The target is a methylated-DNA-[protein]-cysteine S-methyltransferase DNA binding domain-containing protein from sulfur-oxidizing symbionts.

Target sequence: MNYDLVVNTPVGKVGINLDGKQAFDVTLQPEANRAKTPAQHAWLKEWLDAYFEDASNWSVLPVSLSGTDYQQRVWNALRELGSGEVVTYGELAKTLGSGPRAIGQACRTNPCPLLVPCHRVVAANGRGGFHGHASGSWPQIKSWLLKHEGVEI

Starting minibinder: SIEELAEKIGKELVPDRKEAEELAKEAKEKLKDFSVEEYIEKHKGKTKEEIKKAKKKLKREFIKKVRHQPFEVQKAAIKIVDALFELVEANQ

Modelled complex:
């Protein structure tokens, strides 16, 4: 898998593809990829470095997301969540006139985890899964990001 | 003042003078009700930990005000907080 940008972070490598200055694909811990920062994407490495230095350096990045109208509604609602803010699947579902299972499915299909902050949607009884993973490294990344943002779960 | 900080940060973020002025104007408009002098006075005598916590809180508050603005305006807002807290620390 080729990425335009691969950055080493405290949660492992982050691979990102861009169309101009809009990110459209993010993979956490991509396999067999070396870090690379072409000069045209240095601004995004700077953003990642700043965020991982201090979670309050979070800002809303330009993204280009492809999906159904429903997926777009969910992903855009996620982009309203700032660093340190969380909602449950049920709360977000209620806000969108939807159900928590459908919210979870839209989060699973998020093209840009981290940048479109599906990690800020949690289960009523704890962290929940991350990007469709209930075990392994991805839920550990979610826990790390939430703690980094000052969220106690 | 917020205007002075916004102008300084705009110049630091973009080389083109017209673009720097537009960035500073937008940041000033979104943050216009914030008093730098009152904020510095409010935080005199606080511990390093209290100042660190206040800085993180203010970054989140400023981002809430500009989150629907272009990325560069959001970046400016974060940098304005950094510059403000240099002043807060200098006035301890």

All structures and binding effects described here are computed predictions, not measurements.

The first trial pairs I63R and F71L in the binder's helices 4 and 5. I63 only grazes target W58 and S59, while F71 rests against target W43, W47, L61 and P62. Scoring the pair suggests much poorer binding, and the variant finds no reliable placement. Leucine may be too small for that hydrophobic patch, though the added charge at 63 could also be responsible.

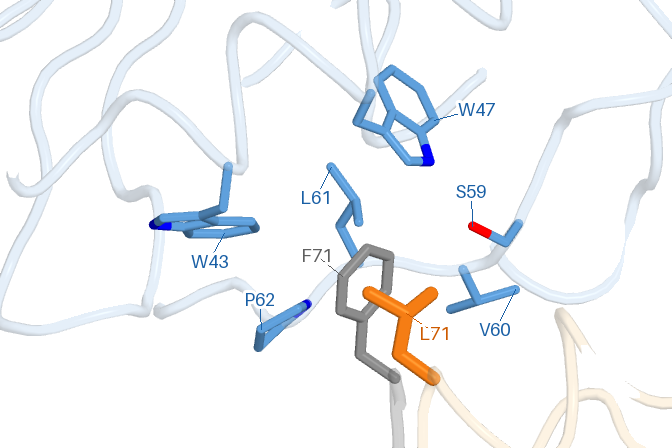
F71L near target W43, W47, L61 and P62, with the old side chain gray, the new one orange and target residues blue. Here and below, any dashes link polar atoms that lie close in one sampled model; the text follows the consensus of the predictions, so the two can differ.

Trial 2 makes K56N in helix 4, where the lysine lies against target D54 and S56. The predicted binding verdict is much worse, with no dependable docking. Asparagine probably lacks the reach and positive charge that suit lysine beside the acidic D54.

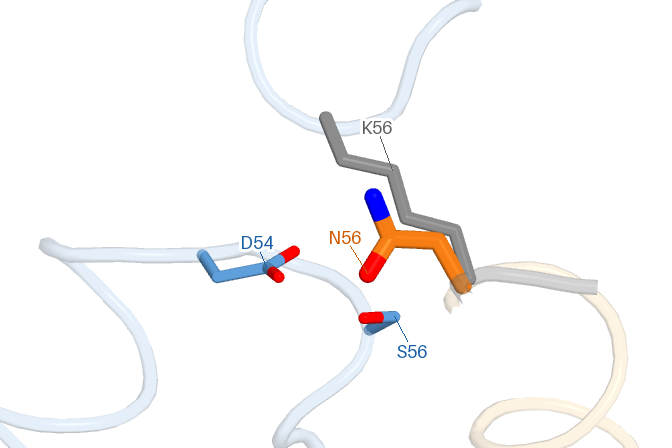
K56N, overlaid on the incumbent's pose, beside target D54 and S56.

Trial 3 combines G10A and F71Y. G10, in helix 1, has no lasting target contact, and F71 covers target W43, W47, L61 and P62. Predicted affinity is higher, and this variant becomes the incumbent. Y71 keeps W43, W47 and L61 but not P62, while A10 stays out of the interface. Tyrosine preserves an aromatic ring against the tryptophans and alanine may steady helix 1, but neither can be credited alone.

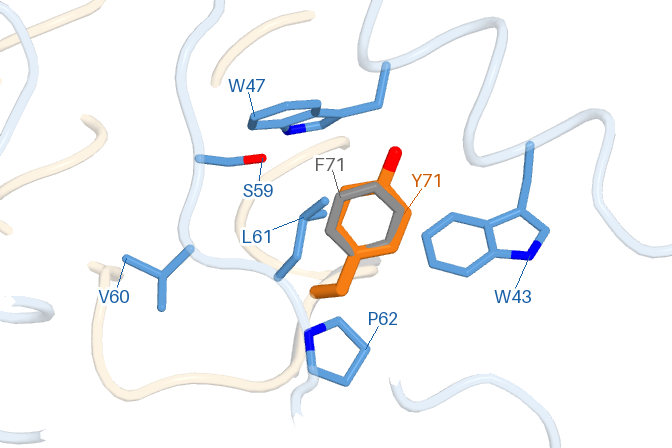
F71Y beside target W43, W47, L61 and P62.

Trial 4 brings H68N and Q74M. H68, in the loop between helices 4 and 5, leans on and hydrogen-bonds to target E80. Q74, in helix 5, sits against target S59 and V60 and hydrogen-bonds to the V60 backbone. The variant is predicted to lose much of its affinity, and its position on the target is uncertain. Methionine cannot replace the glutamine's hydrogen bond and asparagine offers less surface than histidine, so either could matter.

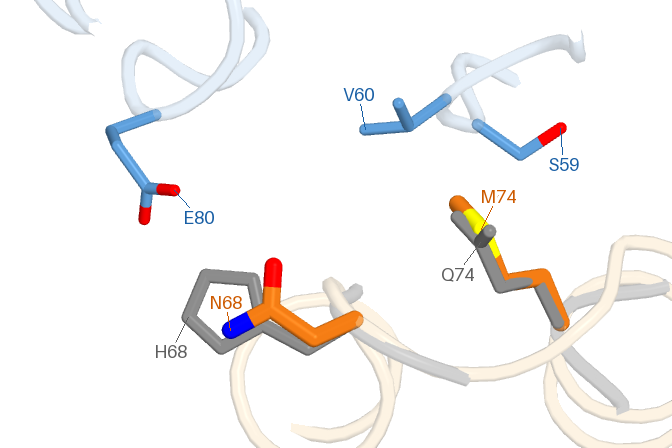
Q74M and H68N, overlaid on the incumbent's pose, near target S59, V60 and E80.

Trial 5 makes K53E and I78L. K53, in helix 4, has no persistent target contact, and I78, in helix 5, touches target N57. Scoring suggests better binding, so both substitutions join the incumbent. L78 still touches N57 and E53 gains no partner, leaving the improvement unexplained by contacts. Leucine generally suits a helix better than isoleucine, which may contribute.

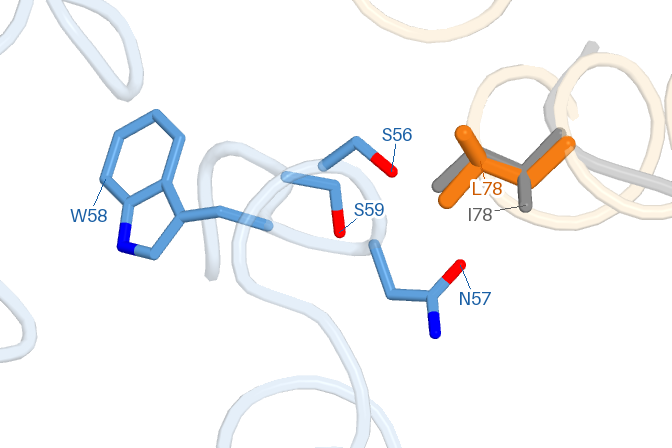
I78L beside target S56, N57, W58 and S59.

Trial 6 tests I63Y and L78S. In the incumbent, I63 rests on target S59 and L78 on target N57. The computed verdict on binding is far worse, and no trustworthy complex emerges. Tyrosine may crowd the target loop, or serine may leave too little side chain to cover N57.

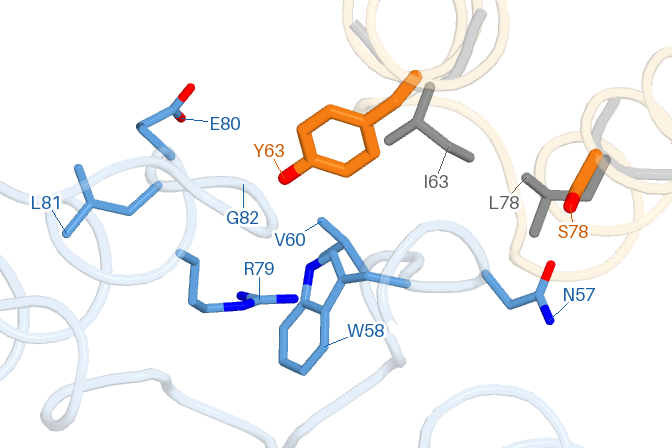
I63Y and L78S, with target N57, W58, V60 and R79 to G82.

Trial 7 changes two helix 5 residues with K75L and L78Q. K75 forms a salt bridge with target E46, and L78 contacts target N57. Modelled affinity is far lower than the incumbent's, and the binding arrangement is unresolved. Leucine at 75 cannot pair with a glutamate and glutamine makes position 78 polar, so both are plausible causes.

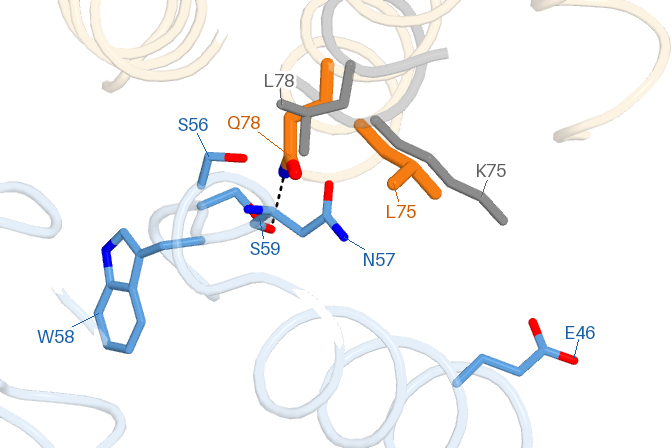
L78Q and K75L near target E46 and S56 to S59.

Trial 8 introduces R60I and R67P. R60, in helix 4, lies against target S56 and hydrogen-bonds to S83 and to the backbones of S83 and E149. R67, in the loop, hydrogen-bonds to the target's E80 backbone and forms a salt bridge with E85. The variant is expected to lose affinity heavily, and it cannot be placed with confidence. Neither new side chain can donate hydrogen bonds, and proline may also distort the loop.

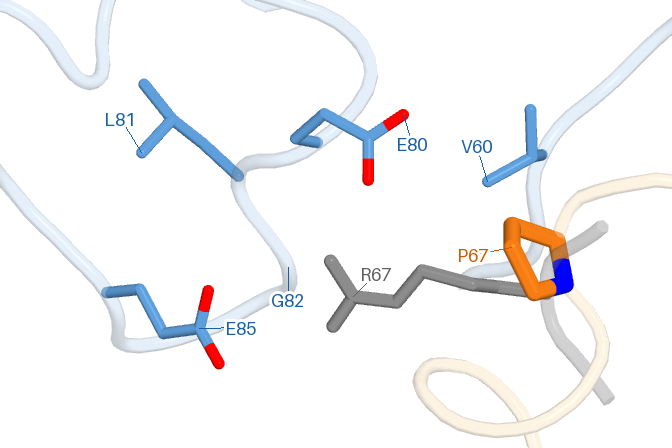
R67P, overlaid on the incumbent's pose, near target E80, L81, G82 and E85.

Trial 9 makes S1G at the binder's N-terminus, where the serine has no regular contact with the target. Scoring suggests better binding, and the incumbent now carries G1. Glycine makes no steady contact either, so the interface offers no explanation.

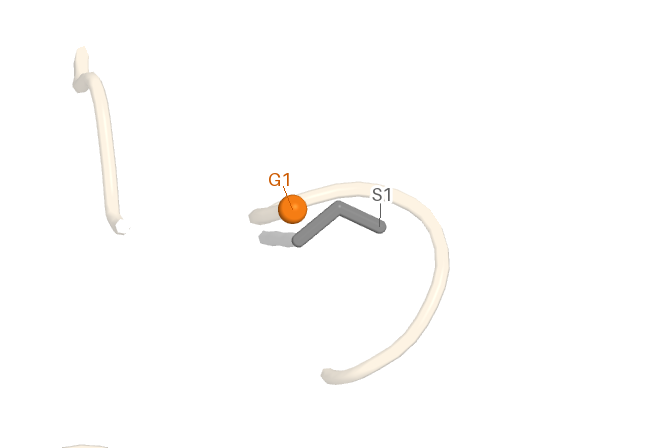
S1G, with no target residue near enough to draw.

Trial 10 pairs R67E with L78E. R67 holds the target's E80 backbone and E85, and L78 rests on target N57. The predicted verdict is much weaker binding, without a credible docked structure. Glutamate at 67 would face acidic target residues and probably be repelled, although the loss of leucine at 78 may add to the damage.

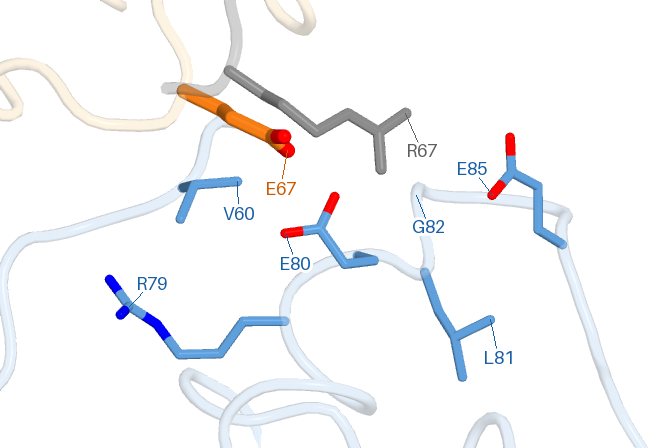
R67E, overlaid on the incumbent's pose, near target R79, E80 and E85.

Trial 11 makes Y71K, replacing the ring that sits on target W43, W47 and L61. Predicted affinity is far lower. K71 retains only W43 and comes close to the like charge of target K21. Elsewhere, the binder's R67 switches its salt bridge from E85 to E80, and H68 stops leaning on E80. Together with the leucine variant, this suggests that the patch needs a broad aromatic side chain.

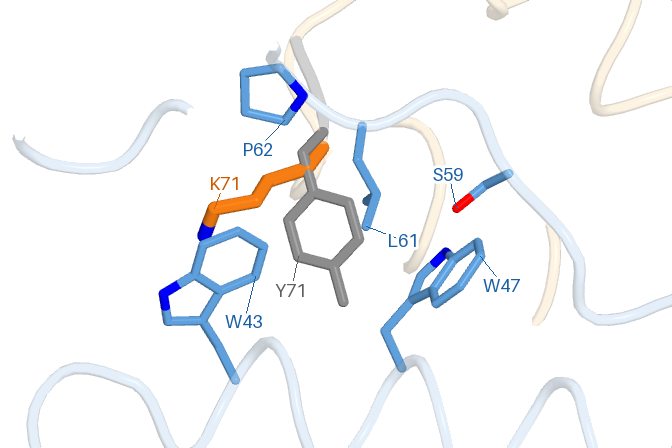
Y71K beside target W43, W47, L61 and P62.

Trial 12 makes K56F, replacing the lysine that lies along target D54 and S56. The variant shows a large predicted loss of affinity. F56 touches more target residues (A55, S56, S83 and E149) but leaves D54. The binder's R60 loses hydrogen bonds to S83 and the E149 backbone and pairs with E85, while R67 loses its own bridge to E85. The ring seems to intrude on R60's site, and, like asparagine, it removes the positive charge beside D54.

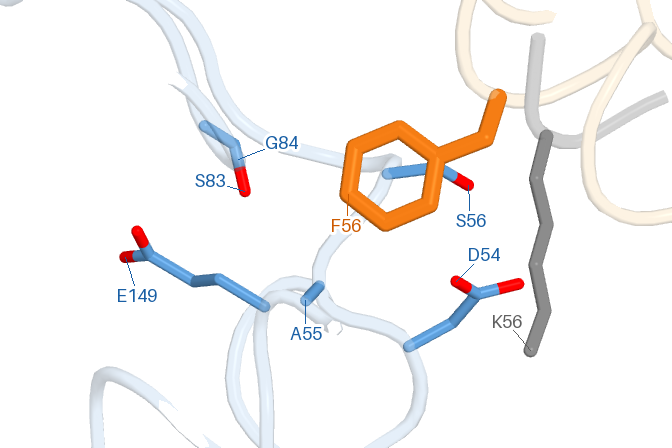
K56F among target D54, A55, S56, S83 and E149.

Trial 13 combines R67L and Q74E. R67 engages the target's E80 backbone and E85, while Q74 touches target S59 and V60 and hydrogen-bonds to the V60 backbone. Scoring points to much poorer binding, with no well-defined complex. Leucine forfeits the arginine's polar bonds, and glutamate lacks glutamine's hydrogen-bond donor and adds negative charge against an acidic surface. Their effects cannot be separated.

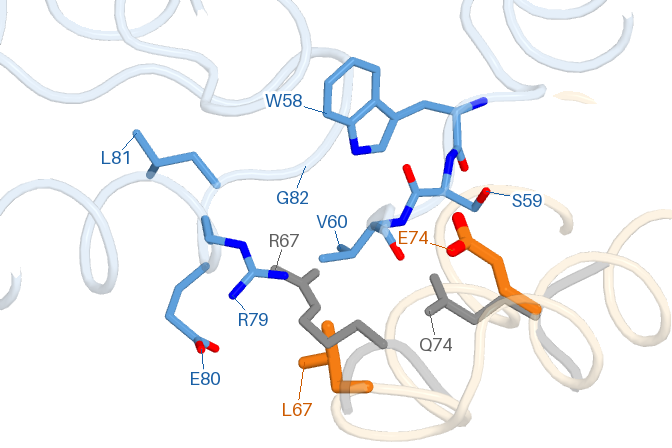
R67L and Q74E, overlaid on the incumbent's pose, near target S59, V60 and E80.

Trial 14 makes R67K and E72V. R67 links the target's E80 backbone to E85, whereas E72, in helix 5, has no stable target contact. The computed binding verdict is far worse. K67 keeps the backbone hydrogen bond but forms its salt bridge with E80 instead of E85, and V72 gains no contact. Arginine's broad guanidinium group may be needed to span both sites, though valine could also weaken the helix.

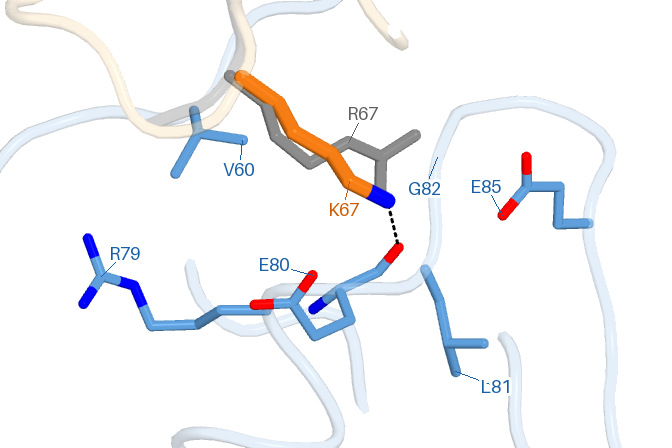
R67K near target E80, L81, G82 and E85.

Trial 15 makes R60L. The arginine rests on target S56 and hydrogen-bonds to S83 and to the backbones of S83 and E149. Expected affinity is far below the incumbent's. L60 keeps only the S56 contact, and the binder's I63 comes away from target S59. Here the change at 60 stands alone, and it suggests that nonpolar packing cannot replace those hydrogen bonds.

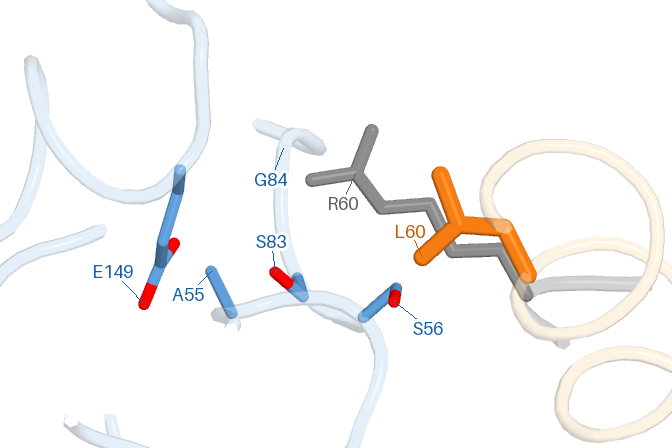
R60L near target S56, S83, G84 and E149.

The best design overall is the incumbent from trial 9, carrying S1G, G10A, K53E, F71Y and I78L. It is predicted to bind far better than the start, with a confidently modelled interface.

Final sequence: GIEELAEKIAKELVPDRKEAEELAKEAKEKLKDFSVEEYIEKHKGKTKEEIKEAKKKLKREFIKKVRHQPYEVQKAALKIVDALFELVEANQ

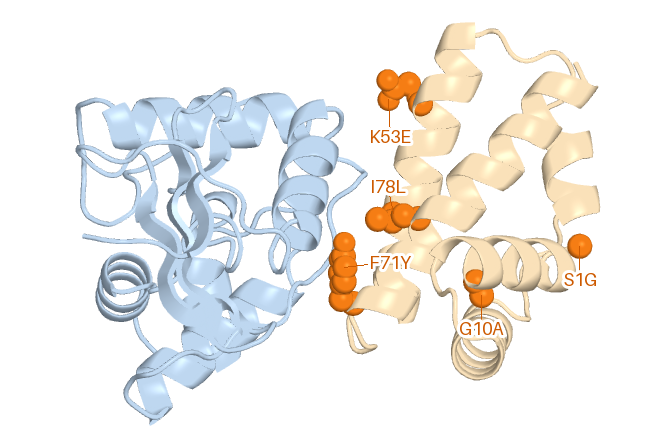
The final complex, with the target pale blue, the binder pale orange and side chains that differ from the start as orange spheres.

The predictions favor a binder with an aromatic ring at 71, tyrosine or phenylalanine, on the target's W43, W47 and L61, and lysines and arginines facing its acidic residues and exposed backbone. Single substitutions give the clearest support to that ring, to K56 beside target D54, and to R60 at target S83 and E149. R67 also appears important: every variant replacing it fares much worse, though always with a second change, and its bridge to target E85 also disappears with Y71K and K56F.

Paired substitutions give weaker support for keeping H68 at target E80, Q74 at the target's V60 backbone, K75 at target E46, isoleucine at 63, and leucine or isoleucine at 78. The binder's K59 and K64 contact target N57 and E85 respectively, but are untested.

The modelled results argue against a nonaromatic residue at 71, a short or aromatic one at 56, and nonpolar replacements for the arginines. More tentatively, they disfavor larger residues at 63, polar ones at 78 and added negative charge at the interface. The predicted gains all come from variants that leave the charged contacts intact and make only conservative changes at the interface or changes outside it.